The target is a SWIM zinc finger family protein from an unclassified Endozoicomonas.

Target sequence: MHSLNPDLIDLFRAKTAQRGVDYFRRNKVISLELDDETGILSGQVKGSEGRVYLVDIELNPYPDDPAEDAVSGTCTCPIQFNCKHVCALMLRAEKHFGRGSN

Starting nanobody, numbered sequentially along the chain: EVQLVESGGGLVEAGGSLRLSCVASGLTFSRYYMAWFRQVPGQEREFVSHISRSGTITYYADSVKGRFTISRDNAKNAMYLQMNELKPDDTAVYYCAATRARNYIAEEPSSYSFWGQGTQVTVSS

This is the structural model for those sequences.
Amino acid sequence: MHSLNPDLIDLFRAKTAQRGVDYFRRNKVISLELDDETGILSGQVKGSEGRVYLVDIELNPYPDDPAEDAVSGTCTCPIQFNCKHVCALMLRAEKHFGRGSN
Amino acid sequence: EVQLVESGGGLVEAGGSLRLSCVASGLTFSRYYMAWFRQVPGQEREFVSHISRSGTITYYADSVKGRFTISRDNAKNAMYLQMNELKPDDTAVYYCAATRARNYIAEEPSSYSFWGQGTQVTVSS
Repeated sequence: MHSLNPDLIDLFRAKTAQRGVDYFRRNKVISLELDDETGILSGQVKGSEGRVYLVDIELNPYPDDPAEDAVSGTCTCPIQFNCKHVCALMLRAEKHFGRGSN
Repeated sequence: EVQLVESGGGLVEAGGSLRLSCVASGLTFSRYYMAWFRQVPGQEREFVSHISRSGTITYYADSVKGRFTISRDNAKNAMYLQMNELKPDDTAVYYCAATRARNYIAEEPSSYSFWGQGTQVTVSS
């Protein structure tokens, strides 16, 4: 059973994190793909009124330098950067690829 | 000693193009998120563009999106800003900035730890 990673939530503004958690819990993340060679995480997140937003996130590109916590993600939504959809995709990825999927 | 040095500014007619460069020393460049900001005297620094550590993720202020392109070359410790379709409102001192801060906010100047001295861009009508 996975729990939400509190350190990941802290990477976002508080209101953004709140809404990202809500989207994750409501299963708004509908696709997820990790490119292991580039470290780019991509996915689709449902928005309101049937819209689907495309999200790309750069994970730590330096595997020999762990513990870099910052995030850089883009989204096709009007906010564009490190929005709730980026947060929701990060949370989904943690559940899918994180400690419990090992 | 960390140094960020901008170059490539100048005077250009409206509709023209300029390419700015920012060369970094004294830091492990590839670990830093980078940004361009600009400032008109008497105003606060305004966010222009952000680029992720690998260069894959880019983000632009609405006022420059579609006209400006940020890029970086980690082998050369350099970041660039290609500015096309320049307008008089783009006239400012342009600064490069660097951060590794955990909870950085790309558009907030207070998130950035290192700054260049700036390069002047003047767009005439």

Every structure and every effect on binding described here is a computer prediction, not a measurement.

The first round tries I105G in CDR3, and the variant scores far below the starting design. The nanobody's I105 rests against the target's R13, whose long side chain offers a partly greasy surface. With glycine there, the model cannot settle on a binding mode, perhaps because the loop has lost a support and gained flexibility. The starting design remains the parent, the best so far and the base for new edits.

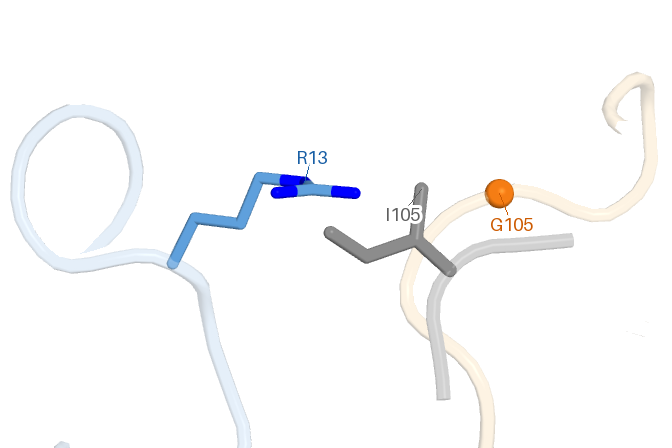
I105G beside the target's R13, with the old side chain in gray, the new one in orange and target residues in blue. These views use one predicted model apiece and draw its polar contacts as dashes; the text goes by what most predictions agree on, which may be fewer bonds.

S30G, in CDR1, leaves predicted affinity essentially unchanged. The serine leans on the target's Y62, which glycine only grazes, while the nanobody's R53 picks up a hydrogen bond to the backbone of target E68. Either the serine contributes little or the changes cancel. The parent keeps S30.

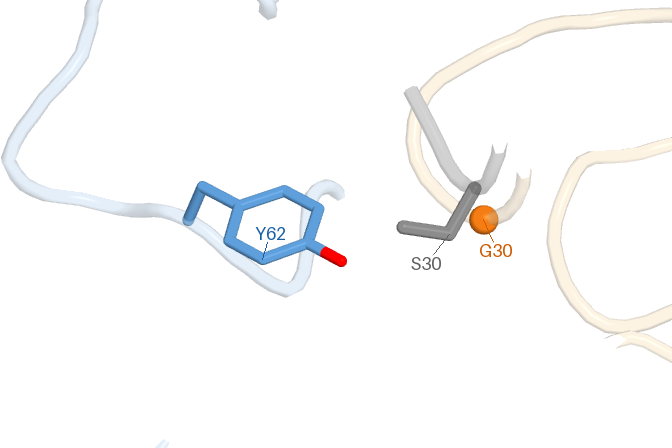
S30G and the target's Y62.

With R100Y+Y104D in CDR3, the modelled interface deteriorates sharply, and the pair is dropped. R100 has no consistent partner in the parent, but Y104 lies against the target's A70 and V71 and hydrogen-bonds to the V71 backbone. The variant cannot be placed reliably. Putting a short, charged aspartate against nonpolar residues is a plausible cause, though the two edits cannot be judged separately.

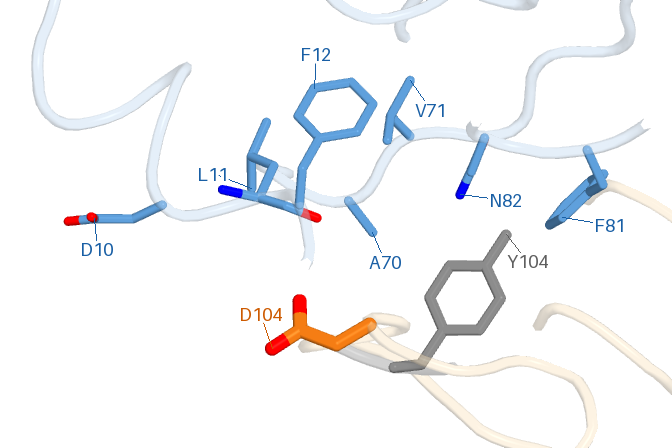
Y104D, laid onto the parent's pose, with target residues including A70, V71 and F81.

Y33R, in CDR1, is expected to enhance affinity. Like the tyrosine, arginine touches the target's A70 and hydrogen-bonds to its backbone, but it also turns a simple contact with target S72 into a hydrogen bond. The nanobody's Y104 gains a bond to S72 as well, while its H50 loses one. A flexible side chain with several hydrogen-bond donors seems to suit the oxygen atoms along this stretch. The variant becomes the parent.

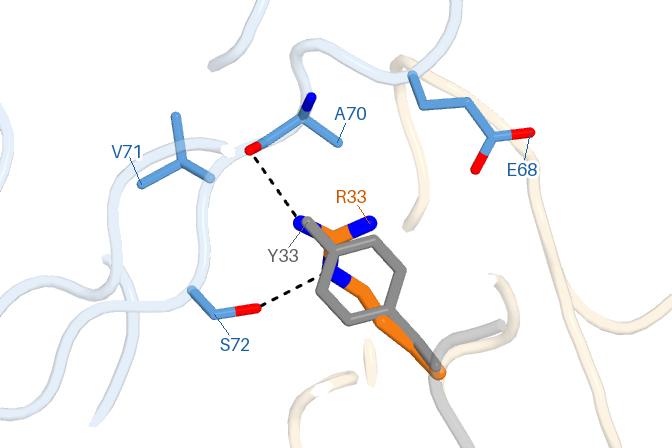
Y33R with the target's E68, A70, V71 and S72.

Next comes R53W in CDR2, and the modelled interface improves. The arginine hydrogen-bonds to the target's N60, touches Y62 and uses its own backbone to bond with E58. Tryptophan trades these for a broad contact across target E58, L59, N60, P61, A70 and V71, and burying that patch under a large ring probably explains the gain. Nearby, the nanobody's R33 and Y104 let go of A70, R33 bonds to the V71 backbone instead, and R102 settles against target A67 and D69. W53 is carried forward.

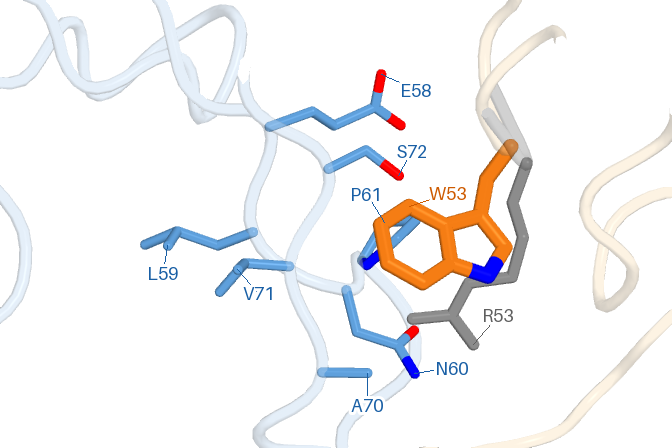
R53W with the target's E58 to P61 and A70 to S72.

T56R+I105Y scores above the parent. In CDR2, threonine touches only the target's I40, whereas the longer arginine also reaches T38, with no salt bridge involved. In CDR3, tyrosine takes over the isoleucine's contact with target R13, and an aromatic ring is generally a good partner for arginine. The nanobody's Y104 also comes to rest on target F81. Either edit could be responsible, and both enter the new parent.

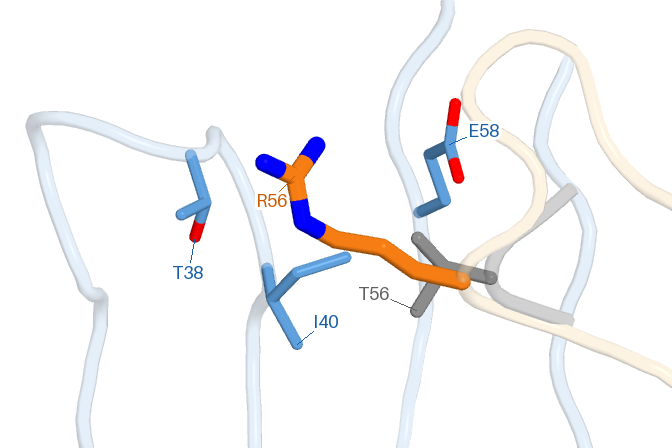
T56R with the target's T38, I40 and E58.

Y105G is expected to reduce affinity. Where tyrosine lies against the target's R13, glycine only brushes R13 and F81. The nanobody's Y104 leaves F81 for R13, and small gains by its H50 and I57 apparently do not compensate. The drop is milder than with I105G, but both suggest that this position needs a substantial side chain. Y105 stays.

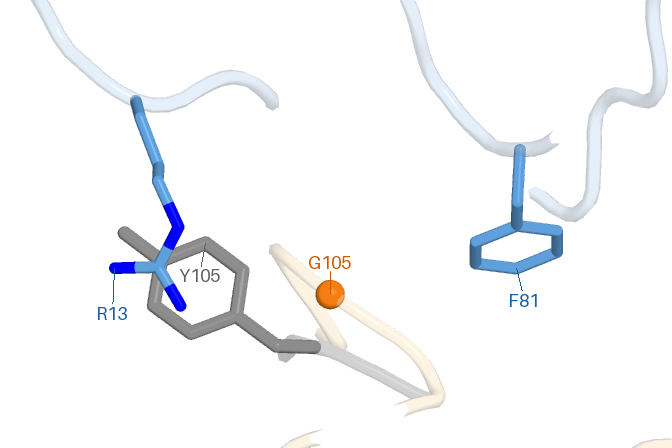
Y105G with the target's R13 and F81.

The round testing R31Y, in CDR1, comes out below the parent. By now R31 touches the target's Y62 and forms a salt bridge with its D64. Tyrosine keeps the Y62 contact, and the nanobody's S30 and W53 also lean on that ring, but the salt bridge becomes a plain hydrogen bond. This acidic loop seems to value positive charge over extra packing, so R31 is retained.

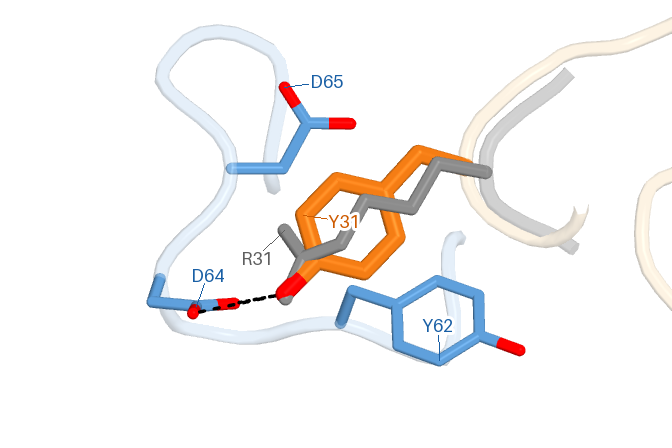
R31Y with the target's Y62, D64 and D65.

For Y59K, in CDR2, predicted affinity falls steeply. The tyrosine ring sits against the target's Q80 and F81, while lysine touches only F81. A thin, flexible, charged chain is probably a poor substitute for a flat ring next to phenylalanine. The parent is unchanged.

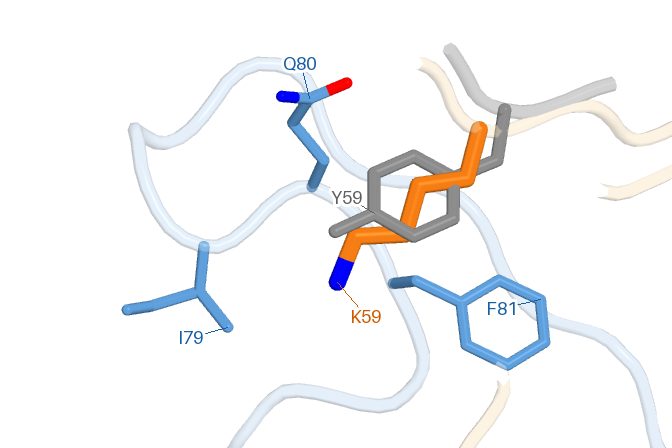
Y59K with the target's I79, Q80 and F81.

G55D+R100H makes the modelled interface deteriorate. The nanobody's G55 just skims target E58, and aspartate finds no lasting partner there while adding negative charge near a glutamate. R100, which in this parent forms a salt bridge with target D65, becomes a histidine that touches and hydrogen-bonds to D65 but is likely mostly neutral. Elsewhere, the nanobody's S52 and W53 gain hydrogen bonds, its framework D62 loses one to target Q80, and its Y104 leaves target F81. Either charge change could be at fault, and neither edit is kept.

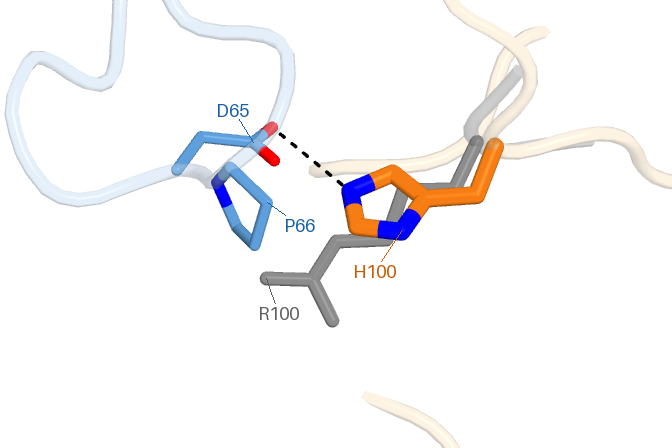
R100H with the target's D65 and P66.

S52Y, in CDR2, scores far below the parent. The small serine hydrogen-bonds to the target's E58, and with tyrosine in its place no dependable complex emerges. The likely reading is that the ring has no room this close to the target's strands. S52 remains.

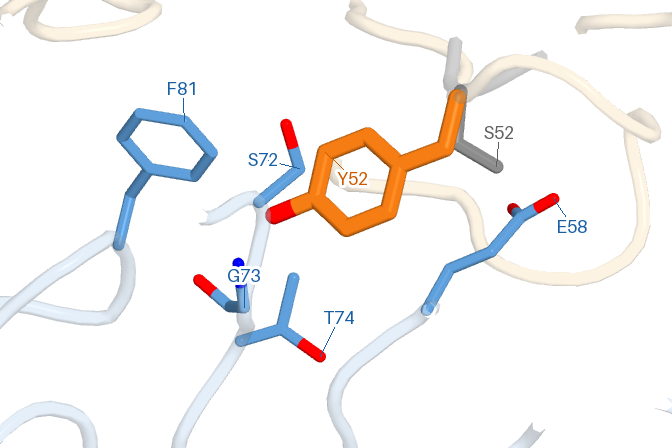
S52Y with the target's E58, S72, G73, T74 and F81.

With W53M, affinity is expected to drop. Methionine touches the target's P61 and Y62 and restores the backbone hydrogen bond to E58, but gives up the tryptophan's coverage of L59, N60, A70 and V71. The nanobody's R33 also loses its bonds to target V71 and S72, and its R31 switches from target D64 to D65. Being hydrophobic is apparently not enough here, and the breadth of the ring seems to matter. The parent keeps W53.

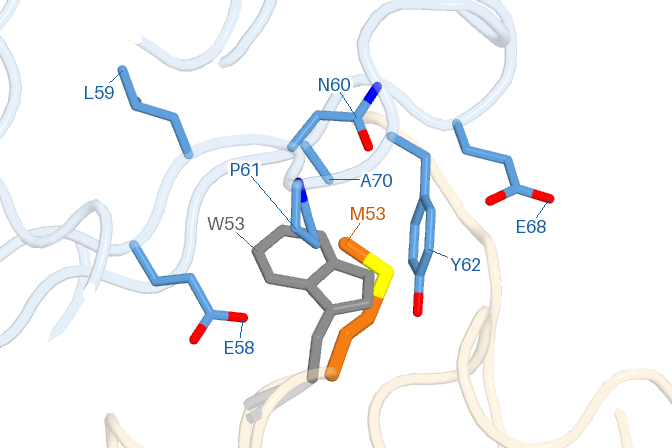
W53M with target residues including E58, P61, Y62 and A70.

Under S52E+Y105D, the modelled interface deteriorates severely, and the pair is discarded. The parent's S52 bonds to target E58 and its Y105 rests on target R13, but the variant's placement is too uncertain to read new contacts. Glutamate could repel E58, and aspartate removes a ring, even though its charge might seem a match for R13. Their separate effects are unknown.

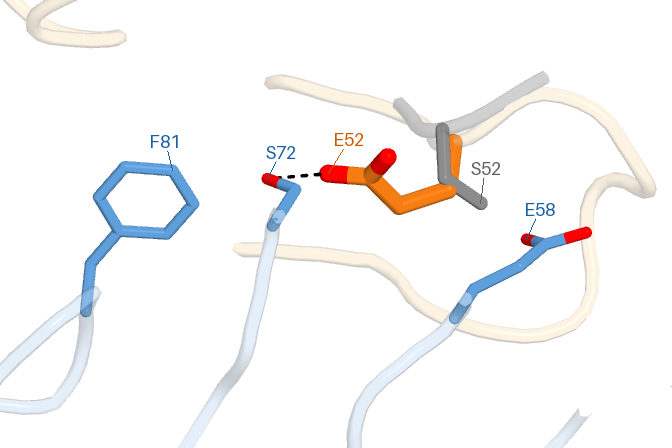
S52E with the target's E58, S72 and F81.

Y59F scores about level with the parent. Phenylalanine meets the target's Q80 and F81 just as tyrosine does. Set beside Y59K, this suggests that the ring does the work and the hydroxyl is dispensable. With no clear gain, Y59 stays.

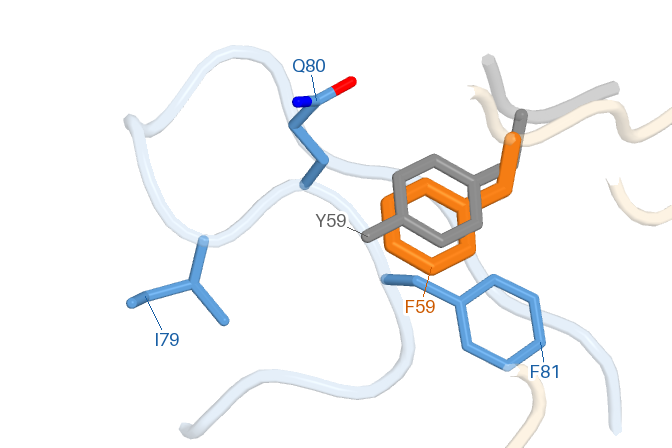
Y59F with the target's I79, Q80 and F81.

R33W is expected to reduce affinity greatly. Arginine hydrogen-bonds to the target's V71 backbone and to S72, while tryptophan lies against V71, S72 and F81 without making either bond. The nanobody's H50 regains its bond to S72, but its Y104 loses contact with F81. Bulk seems unable to replace the polar links here, and R33 is kept.

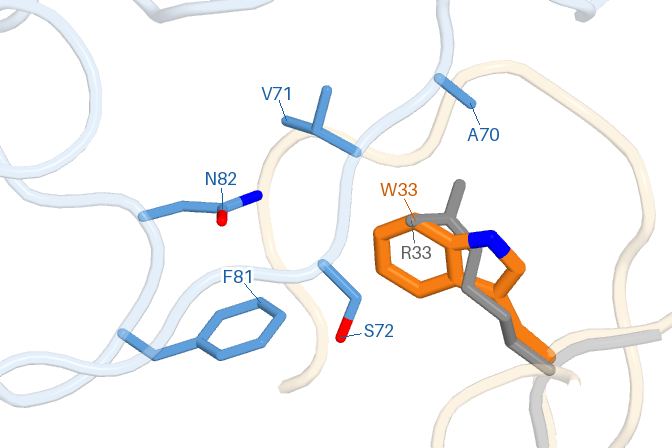
R33W with target residues including V71, S72 and F81.

After S52N, the design lands far below the parent. Asparagine abandons the serine's hydrogen bond to the target's E58 and bonds to the side chain and backbone of S72 instead. The nanobody's I57 loses its contact with S72, though it gains target I40. The contacts alone do not explain so large a drop, but every replacement tried at position 52 is bigger than serine, which points to a tight fit. The serine stays.

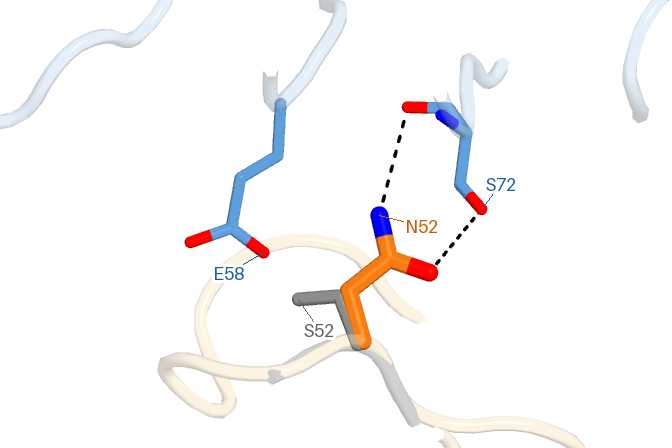
S52N with the target's E58 and S72.

R33G brings a large deterioration in the modelled interface and is not adopted. The arginine's bonds to target V71 and S72 vanish, and glycine makes no stable contact. The nanobody's neighbouring residues adjust, with W53 reaching S72 as I57 leaves it, and Y105 bonds to the backbone of target R13. Since both removing the side chain and swapping in a bulky ring do badly, arginine's hydrogen bonds are probably what counts.

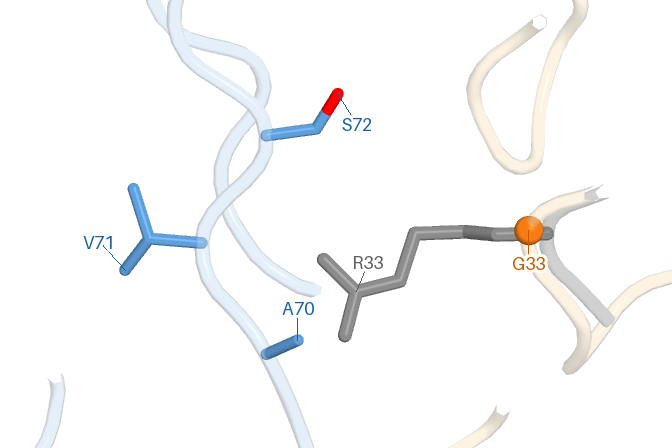
R33G with the target's A70, V71 and S72.

The best design overall is Y33R+R53W+T56R+I105Y, which scores far above the starting nanobody and has a confidently predicted interface.

Final sequence: EVQLVESGGGLVEAGGSLRLSCVASGLTFSRYRMAWFRQVPGQEREFVSHISWSGRITYYADSVKGRFTISRDNAKNAMYLQMNELKPDDTAVYYCAATRARNYYAEEPSSYSFWGQGTQVTVSS

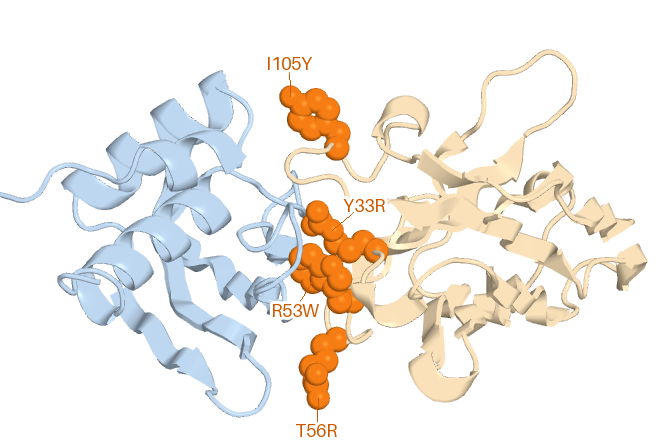
The final complex, with the target in pale blue, the nanobody in pale orange and the side chains that differ from the start as orange spheres.

Against this target, the predictions favor a binder that combines precise hydrogen bonds with well-placed rings. At the centre, they favor arginine at binder position 33 to bond with target V71 and S72, a small serine at 52 to bond with target E58, and tryptophan at 53 to cover the patch around target L59, P61 and A70. Position 59 does best with an aromatic ring, tyrosine or phenylalanine, against target Q80 and F81. Position 105 needs a sizeable side chain against target R13, and the target's acidic D64 and D65 are best met by arginine at 31 and probably at 100.

The nanobody's R56 and Y104 also belong to the favored interface, though neither was tested alone. Its S54, I57, R102 and E107 make contacts too but were never edited, while position 30 tolerates glycine. The predictions argue against glycine at 33 or 105, tryptophan at 33, larger side chains at 52, methionine at 53, lysine at 59 and trading away the charge at 31. Every variant that added an acidic residue also scored below its parent, although each carried another edit that may share the blame.